# Nanobody variants against the Sec71 SEC7 domain

The target is the SEC7 domain of Sec71, an ADP-ribosylation factor guanine nucleotide-exchange factor from Schizosaccharomyces pombe.

Target sequence: QFENLKHRKKQLQEAIQKFNYKPKEGIKILLSSHFIASKTPTDIAKFLISTEGLDKAVLGEYLGEGNDENIAIMHSFVDHMSFNDIPFVNALRSFLQKFRLPGEAQKIDRFMLKFAEKYIDDNLGVFKNADTAYILAYSIIMLNTDLHSPQVKNRMTCQDFIKNNRGVDDGANLSDSFLTEVYEEIQKN

Starting nanobody, numbered sequentially along the chain: QLQLVESGGGLVQAGGSMRLSCAASRNSDFLFVGWHRQAPGKQRELVAKIGTRFSIYADSVKGRFTISRDNTKNTVYLQMNSLKVEDTAVYYCAAIEDIYGDLYWGQGTQVTVSS

Backbone model:
């Protein structure tokens, strides 16, 4: 019984190594070995989000592929996260810690749109729509670069950040206190 | 190293129009590009920004300025109409290539609006 568990654990580790090298082949092995219950996007996503040892860059490239199957897997992956009552900055950080975003703007855009939709679904009424969350996520990325890049001479102030985000909520303004909290959280970290 | 080059600045009378260009030194798929300006004695302020699916404008320029991009030329434009003396500033473009990269700034182009 313990010998069977030891063999099964080694089998899983070898399949994870294969995923990290050739993810499509790794998924086939994980399916045939029954570590993934079925080839449905839900079952693949459950495995991917719950499994340690997956290379984050490989995972990001796999989830970022533009075919319908991989998009469905990415959507299910994000759907298995929870952002309920989590402040926006913390939710964005949690999201970005699960994988490394690929370098192509089209792939990044797909991830950011899905993150924004999920955040809105989990936090009804905090923004007028998902586009607000999407644009704000980009504003936070820019702010983080501005505040922490050693090459920036004149850093964005909190008042600059507030001004730069006027009208972002479908033409309306997010509150100054909310944007101040965002700014201060990014400044700290 | 990626360079951003602004052009199109100069002297213009109030009420006039001008188009600024921001060209990248190499083919790059920018996540987001922005125009900023700095008037003498003032802090640099955002004028407009354009991403893959959105454009945002400062209140002071809404309805007068239009940001656009030509992906085939890796160039972002700022069309400035109904110019006012208070639009006088050095205009800078800024861009981010990806989420993990640095923010890139151009050297700036002077816009002077005379009454």
């Amino acid at each position: 019984q313990f010998e069977n568990l030891k063999h099964r654990k080694k089998q899983l580790q070898e399949a994870i190594q294969k995923f990290n090298y050739k993810p499509k082949e790794g998924i086939k092995i994980l399916l045939s070995s029954h570590f993934i219950a079925s080839k449905t996007p839900t079952d693949i996503a459950k495995f991917l989000i719950s499994t340690e040892g997956l290379d984050k860059a490989v995972l990001g490239e796999y989830l970022g592929e533009g075919n319908d199957e991989n998009i469905a897997i990415m959507h299910s992956f994000v759907d298995h996260m929870s952002f309920n009552d989590i402040p926006f900055v913390n939710a964005l950080r949690s999201f970005l810690q699960k994988f490394r975003l690929p370098g192509e703007a089209q792939k990044i855009d797909r991830f950011m749109l899905k993150f924004a939709e999920k955040y809105i679904d989990d936090n009804l009424g905090v923004f007028k729509n998902a586009d607000t969350a999407y644009i704000l996520a980009y504003s936070i990325i820019m702010l983080n670069t501005d505040l922490h890049s050693p090459q920036v001479k004149n850093r964005m102030t909190c008042q600059d950040f507030i001004k730069n985000n006027r009208g972002v909520d479908d033409g309306a303004n997010l509150s100054d206190s909310f944007l101040t909290e965002v700014y201060e959280e990014i400044q700290k970290n | 190293q990626l360079q951003l080059v602004e052009s199109g600045g100069g002297l213009v009378q109030a009420g006039g129009s001008m188009r600024l260009s921001c060209a990248a030194s190499r083919n790059s798929d920018f996540l987001f590009v922005g125009w900023h300006r700095q008037a003498p004695g003032k802090q640099r302020e955002l004028v407009a920004k354009i991403g893959t699916r959105f454009s945002i404008y400062a209140d002071s320029v809404k309805g007068r300025f239009t940001i656009s991009r030509d992906n085939t030329k890796n160039t972002v434009y700022l069309q400035m109409n109904s110019l006012k003396v208070e639009d006088t500033a050095v205009y800078y473009c800024a861009a981010i290539e990806d989420i993990y990269g640095d923010l890139y700034w151009g050297q700036g182009t002077q816009v002077t609006v005379s009454s």

All structures and binding outcomes here come from computation, not from experiment.

## Step 1: F32Y and Y100N

The starting design is the first baseline. Its Phe32, in CDR1, rests on target Met142, while its Tyr100, in CDR3, lies against target Arg100 and Leu101 and hydrogen-bonds to the Leu101 backbone. For F32Y with Y100N, the model expects binding to fall.

The mutant cannot be placed reliably on the target, so its contacts are unknown, and neither mutation can be blamed alone. The pair is dropped.

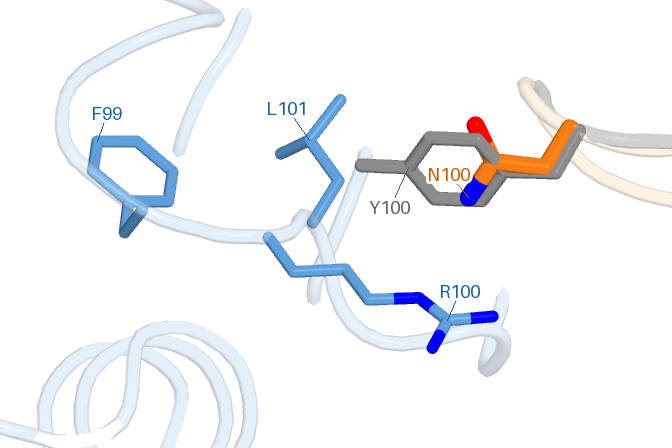
Y100N beside target Phe99, Arg100 and Leu101, with the old side chain gray, the new one orange and target residues blue. Only one of the repeated predictions is pictured each time, with dashes for its possible hydrogen bonds; the description keeps to bonds found in a majority of the models.

## Step 2: I56Q

Binder Ile56, in CDR2, touches target Ile135. Once I56Q is made, the binder is predicted to grip the target far more tightly than the baseline does.

Gln56 keeps the Ile135 contact. Binder Lys49 gains a hydrogen bond to the backbone of target Asn164, and binder Ile96 reaches target Thr145. Glutamine may suit this spot because it can lean on Ile135 while presenting a polar tip near the neighboring target loop. I56Q joins the baseline.

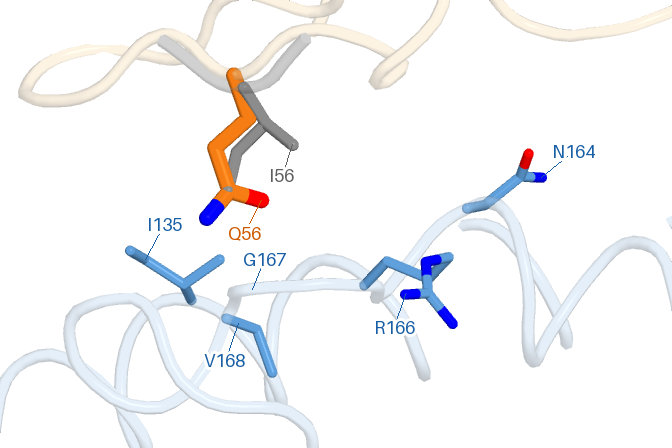
I56Q with target Ile135, Asn164, Arg166 and Val168.

## Step 3: F32Y and T52R

Binder Phe32 contacts target Met142, and Thr52, in CDR2, hydrogen-bonds to target Asp109 and Tyr134. Taken together, F32Y and T52R appear to favor predicted binding strongly.

Tyr32 stays on Met142, while Arg52 trades the threonine's hydrogen bonds for packing along target Ala105, Gln106 and Asp109. Binder Ile96 loses target Thr145, and binder Asp102 loses its hydrogen bond to target Ser149. A long, positive side chain plausibly suits the helix around acidic Asp109, but the gain belongs to the pair. Both mutations are carried forward.

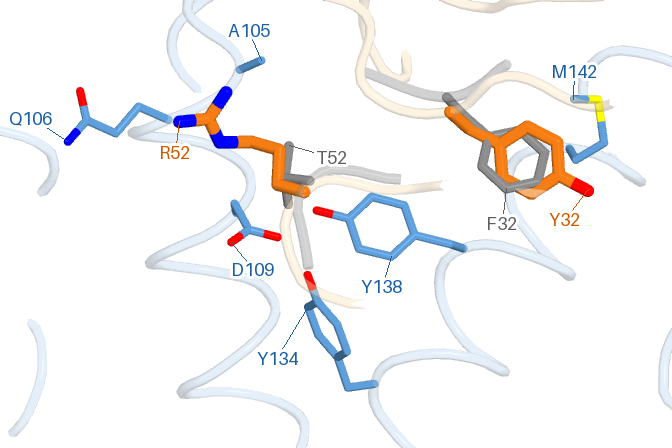
T52R and F32Y with target Ala105, Gln106, Asp109 and Met142.

## Step 4: G51I

G51I adds a side chain at CDR2 Gly51, which has no steady contact with the target. The predicted outcome for binding is a steep decline.

Ile51 meets target Tyr138, but binder Lys49 loses its hydrogen bond to target Ser139. Binder Arg52 leaves target Ala105 and Gln106 for Tyr134 and a salt bridge with Asp109, and binder Asp29 bonds to Gln106. The added bulk probably disturbs its neighbors more than the new contacts repay. Gly51 stays.

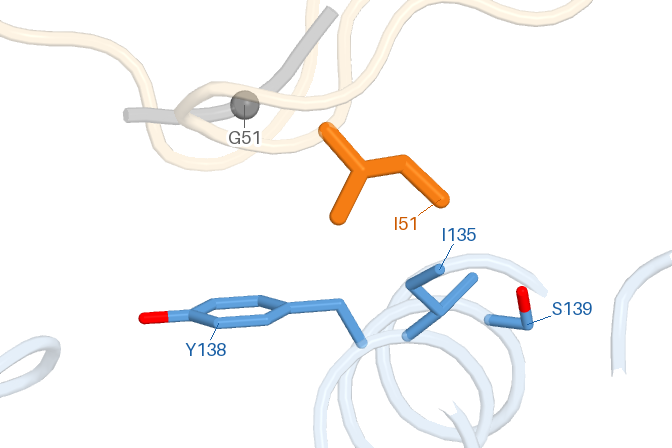
G51I with target Ile135, Tyr138 and Ser139.

## Step 5: Y100N

Y100N, now alone, removes the binder ring that lies against target Arg100 and Leu101, along with the hydrogen bond to the Leu101 backbone. The predicted binding verdict is neutral.

Asn100 makes no lasting contact, and binder Ile96 shifts from target Met142 to Thr145. The tyrosine seems to contribute little here, despite its contacts. This variant contains both mutations from step 1, so their earlier cost apparently depends on the rest of the binder. The baseline keeps Tyr100.

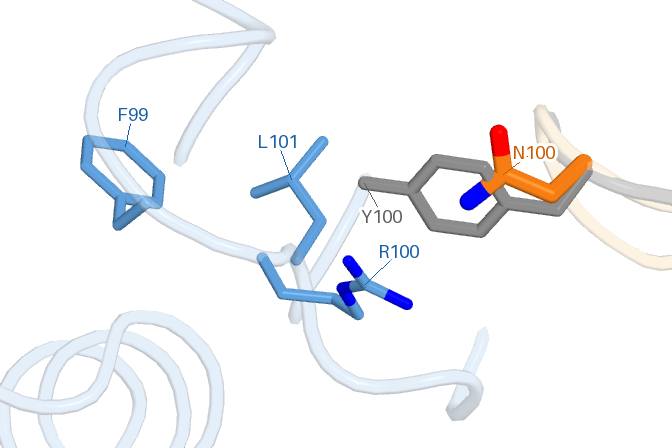
Y100N with target Phe99, Arg100 and Leu101.

## Step 6: R53D and F54Y

In CDR2, Arg53 forms a salt bridge with target Asp109 and lies against Leu113 and Tyr134. Binder Phe54 nestles among target Tyr134, Ile135 and Tyr138. For R53D with F54Y, the model expects binding to fall sharply.

No dependable binding mode emerges. Asp53 may be repelled by Asp109, and the Tyr54 hydroxyl may be hard to bury, but this step cannot separate the two effects. Neither mutation is kept.

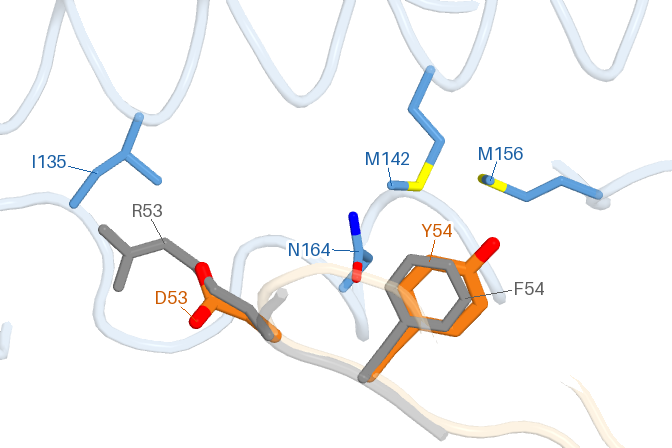
F54Y and R53D, with the old binder laid onto the new pose, near target Ile135, Met142, Met156 and Asn164.

## Step 7: R53I

R53I puts a branched hydrocarbon where binder Arg53 meets target Asp109, Leu113 and Tyr134. Once it is made, the binder is expected to grip the target far more loosely than the baseline does.

The model finds no convincing placement. Isoleucine cannot form the salt bridge, which suggests that losing arginine's charge and reach is costly even without adding a negative charge. Arg53 stays.

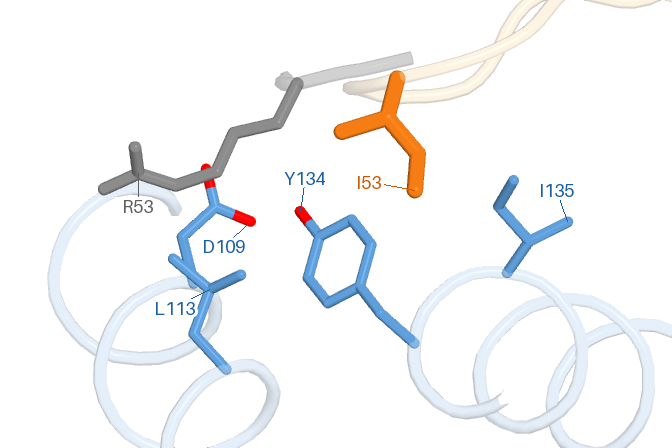
R53I with target Asp109, Leu113, Tyr134 and Ile135.

## Step 8: Q56H

In the baseline, binder Gln56 touches target Ile135 and Val168. Taken on its own, Q56H appears to disfavor modelled binding strongly.

His56 gives up both contacts and hydrogen-bonds to the backbone of target Arg166, which also gains a salt bridge with binder Asp59. Binder Lys49 loses its bond to target Asn164. Target Ala105 loses binder Leu31 and Arg52 but gains a backbone bond to binder Asp29. The rigid ring probably cannot fit as flexible glutamine does, and the baseline is unchanged.

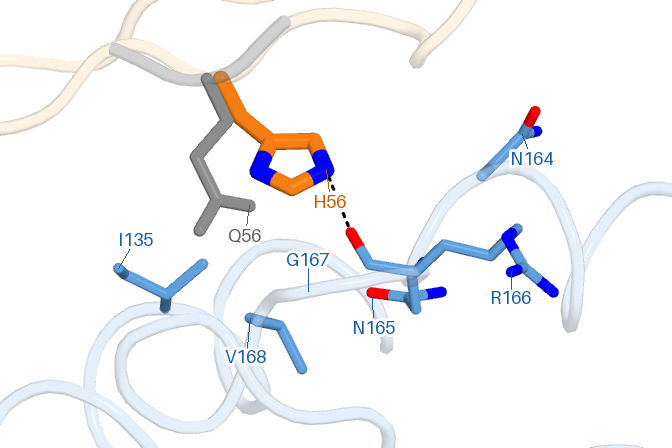
Q56H with target Ile135, Asn164, Arg166 and Val168.

## Step 9: Q56S

Q56S shortens the binder side chain that spans target Ile135 and Val168. The computed outcome for binding is a large decline.

Ser56 holds no steady contact, and binder Leu31 loses target Ala105. New contacts from binder Asp59 to target Arg166 and from binder Ile96 to target Thr145 do not compensate. Polarity alone seems insufficient without the length to reach the target. Gln56 is retained.

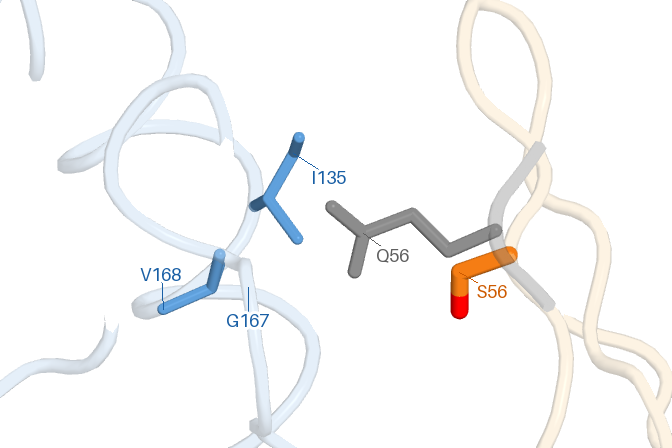
Q56S with target Ile135, Gly167 and Val168.

## Step 10: Y32I and D98Q

Binder Tyr32 rests on target Met142, while Asp98, in CDR3, only grazes target Gly103 and Ile108. For Y32I with D98Q, the predicted binding verdict is unfavorable.

Ile32 touches target Tyr138 as well as Met142, and Gln98 just brushes Gly103. Some contacts form elsewhere, but binder Lys49, Ile99 and Leu103 lose their links to target Asn164, Leu96 and Met142, respectively. Those losses may explain the decline, though either mutation could be responsible. Both are dropped.

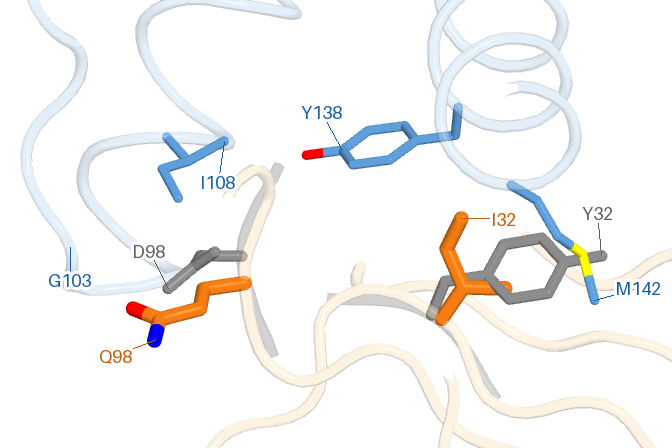
Y32I and D98Q with target Gly103, Ile108, Tyr138 and Met142.

## Step 11: R53W

Binder Arg53 pairs with target Asp109 and lies along Leu113 and Tyr134. For R53W, the model expects binding to fall steeply.

The resulting complex is too uncertain to assign contacts. Tryptophan offers ample surface but no charge, so size apparently cannot replace a flexible, positive side chain here. The baseline keeps Arg53.

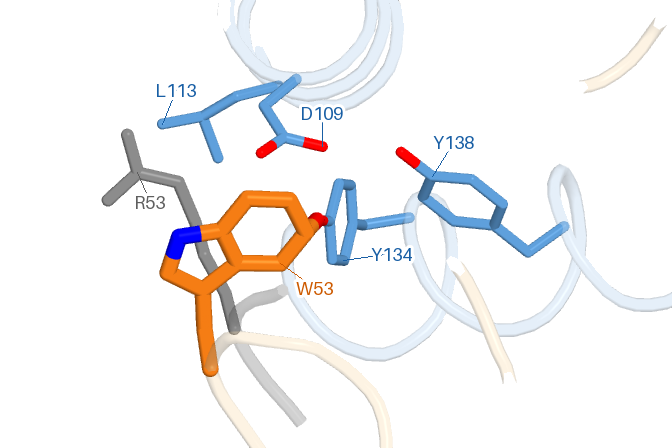
R53W with target Asp109, Leu113, Tyr134 and Tyr138.

## Step 12: I96L

Binder Ile96, in CDR3, sits against target Met142. Once I96L is made, the binder is predicted to grip the target about as tightly as the baseline does.

The leucine keeps that contact. Binder Asp59 and Asp102 gain polar links to target Arg166 and Ser149, respectively, while binder Arg53 loses packing against target Asp109. Met142 seems to accept either aliphatic shape. The mutation is not adopted.

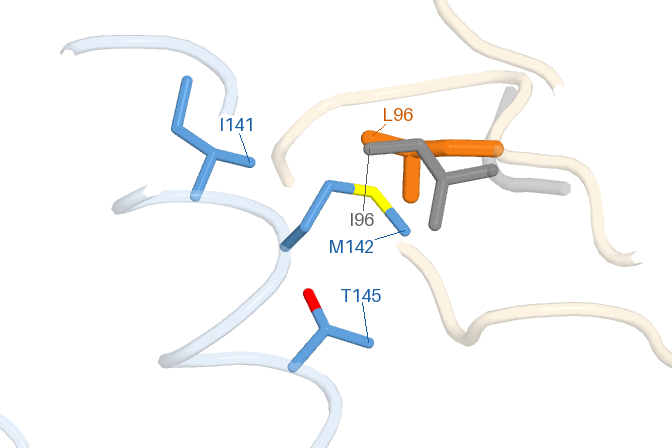
I96L with target Ile141, Met142 and Thr145.

## Step 13: F54R

Binder Phe54 covers target Tyr134, Ile135 and Tyr138. Taken on its own, F54R appears to disfavor predicted binding heavily.

The binder no longer docks in a trustworthy way. The likely reason is that a charged group is a poor substitute for a phenyl ring on this largely hydrophobic helix face. Phe54 stays.

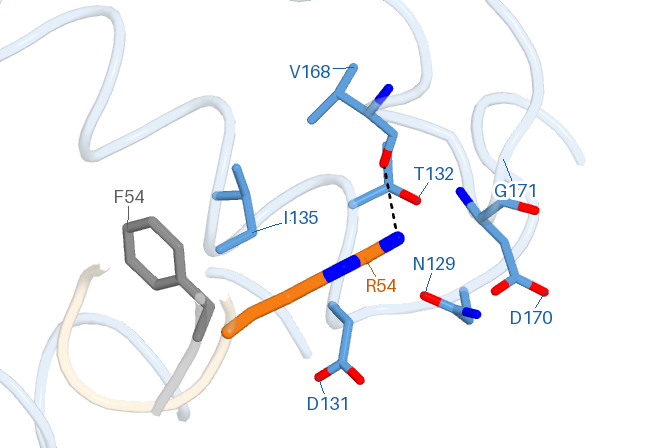
F54R with target Asp131, Thr132, Ile135, Val168 and Asp170.

## Step 14: D98M

D98M replaces binder Asp98, which only skims target Gly103 and Ile108. The expected outcome for binding is a decline.

Met98 presses against target Ile108, Tyr138 and Met142 and makes a backbone hydrogen bond to target Thr145, but the binder now sits differently. Methionine may compete for surface that binder Leu31 and Tyr32 already cover, drawing the complex into a poorer arrangement. Asp98 is retained.

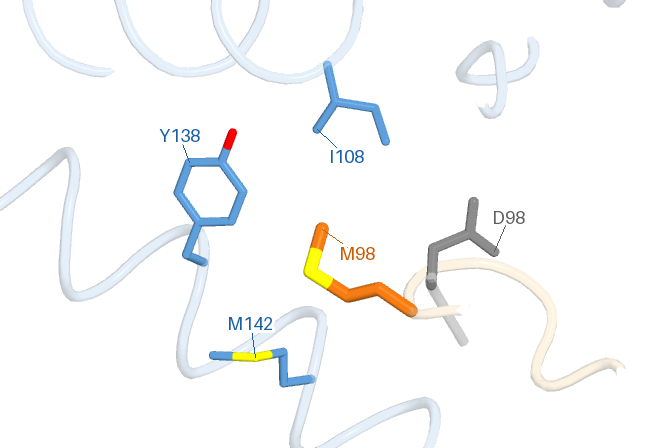
D98M, with the old binder laid onto the new pose, near target Ile108, Tyr138 and Met142.

## Step 15: Q56I

Q56I restores the starting residue where binder Gln56 touches target Ile135 and Val168. The computed binding verdict is strongly unfavorable.

Ile56 keeps only Ile135. CDR3 gains contacts with target Ile108, Ile141 and Thr145 but loses target Leu96, and binder Arg53 loses packing against target Asp109. The result agrees with step 2 and suggests that glutamine's combination of reach and polarity matters. Gln56 stays.

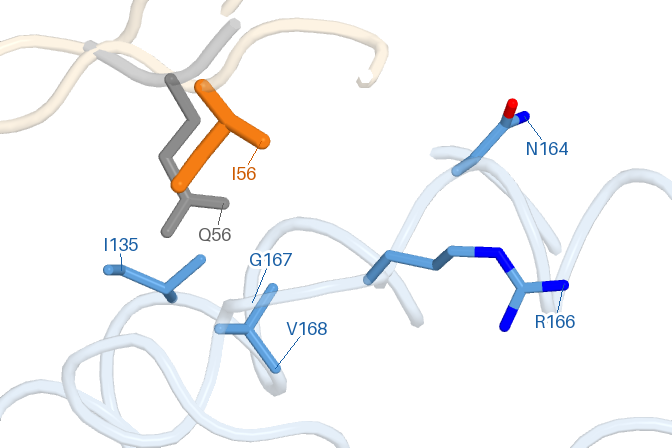
Q56I with target Ile135, Asn164, Arg166 and Val168.

## Step 16: E97Q

Binder Glu97, in CDR3, has only a glancing contact with target Gly103. For E97Q, the model expects binding to hold.

Gln97 lightly brushes target Gly103, Ala105 and Ile108. Binder Asp98 settles against Gly103, and binder Arg53 loses packing against target Asp109. The charge at this peripheral position probably matters little. The baseline keeps Glu97.

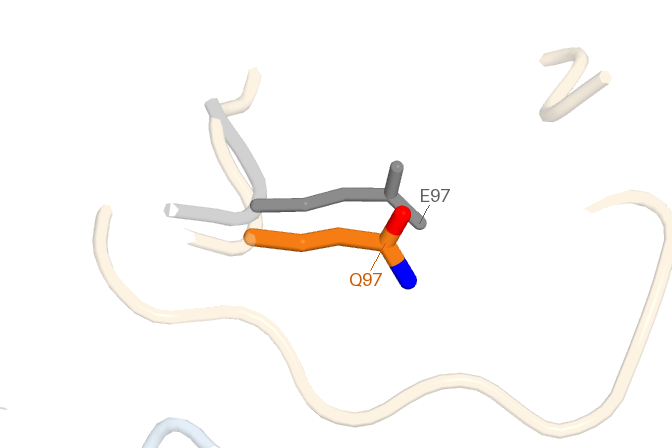
E97Q, with no target residue close enough to be drawn.

## Step 17: G101V

Binder Gly101, in CDR3, scarcely reaches target Thr145. Once G101V is made, the binder is predicted to grip the target more tightly than the baseline does.

Val101 still only grazes Thr145, while binder Asp102 regains its hydrogen bond to target Ser149. That bond also returns in steps 10 and 12 without a net benefit, so contacts alone do not explain the gain. Valine may stiffen the loop by restricting its backbone. G101V is carried forward.

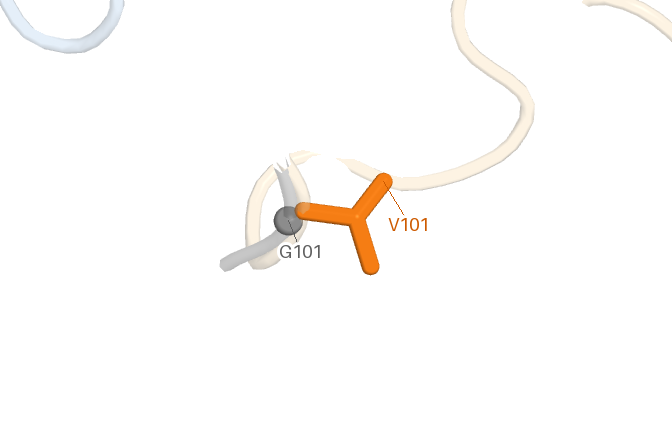
G101V, with no target residue near enough to be shown.

## The final design

The best design of the series carries F32Y, T52R, I56Q and G101V. Its interface is modelled with confidence, and it is predicted to bind far better than the starting nanobody.

Final sequence: QLQLVESGGGLVQAGGSMRLSCAASRNSDFLYVGWHRQAPGKQRELVAKIGRRFSQYADSVKGRFTISRDNTKNTVYLQMNSLKVEDTAVYYCAAIEDIYVDLYWGQGTQVTVSS

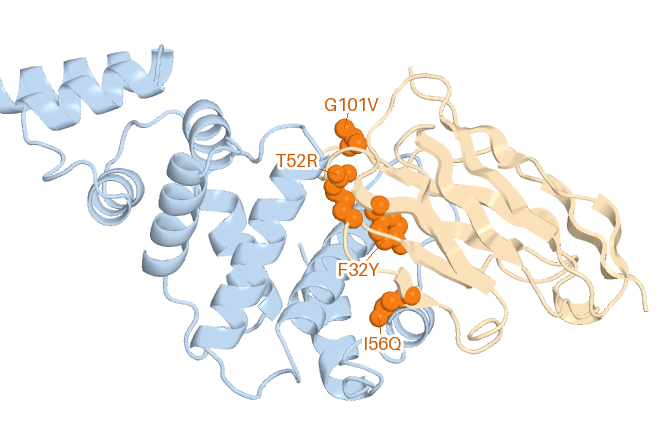
The whole final complex, with the target pale blue, the binder pale orange and the side chains that differ from the start as orange spheres.

## What this target wants from a binder

The predictions place the strictest demands on CDR2. They favor a long, positive Arg53 beside target Asp109, an aromatic Phe54 on target Tyr134, Ile135 and Tyr138, and a flexible, polar Gln56 against target Ile135. Binder Arg52 and Tyr32 are favored as a pair, with their separate contributions unresolved.

CDR3 appears more tolerant. Binder position 96 takes isoleucine or leucine against target Met142, and E97Q and Y100N each leave predicted binding about level. Valine is favored over glycine at binder position 101 despite little direct contact.

The predictions argue against isoleucine or tryptophan at binder position 53, arginine at 54, and histidine, serine or isoleucine at 56. They also discourage adding hydrophobic bulk at 51 or 98, where extra contacts come with a rearranged interface and weaker modelled binding.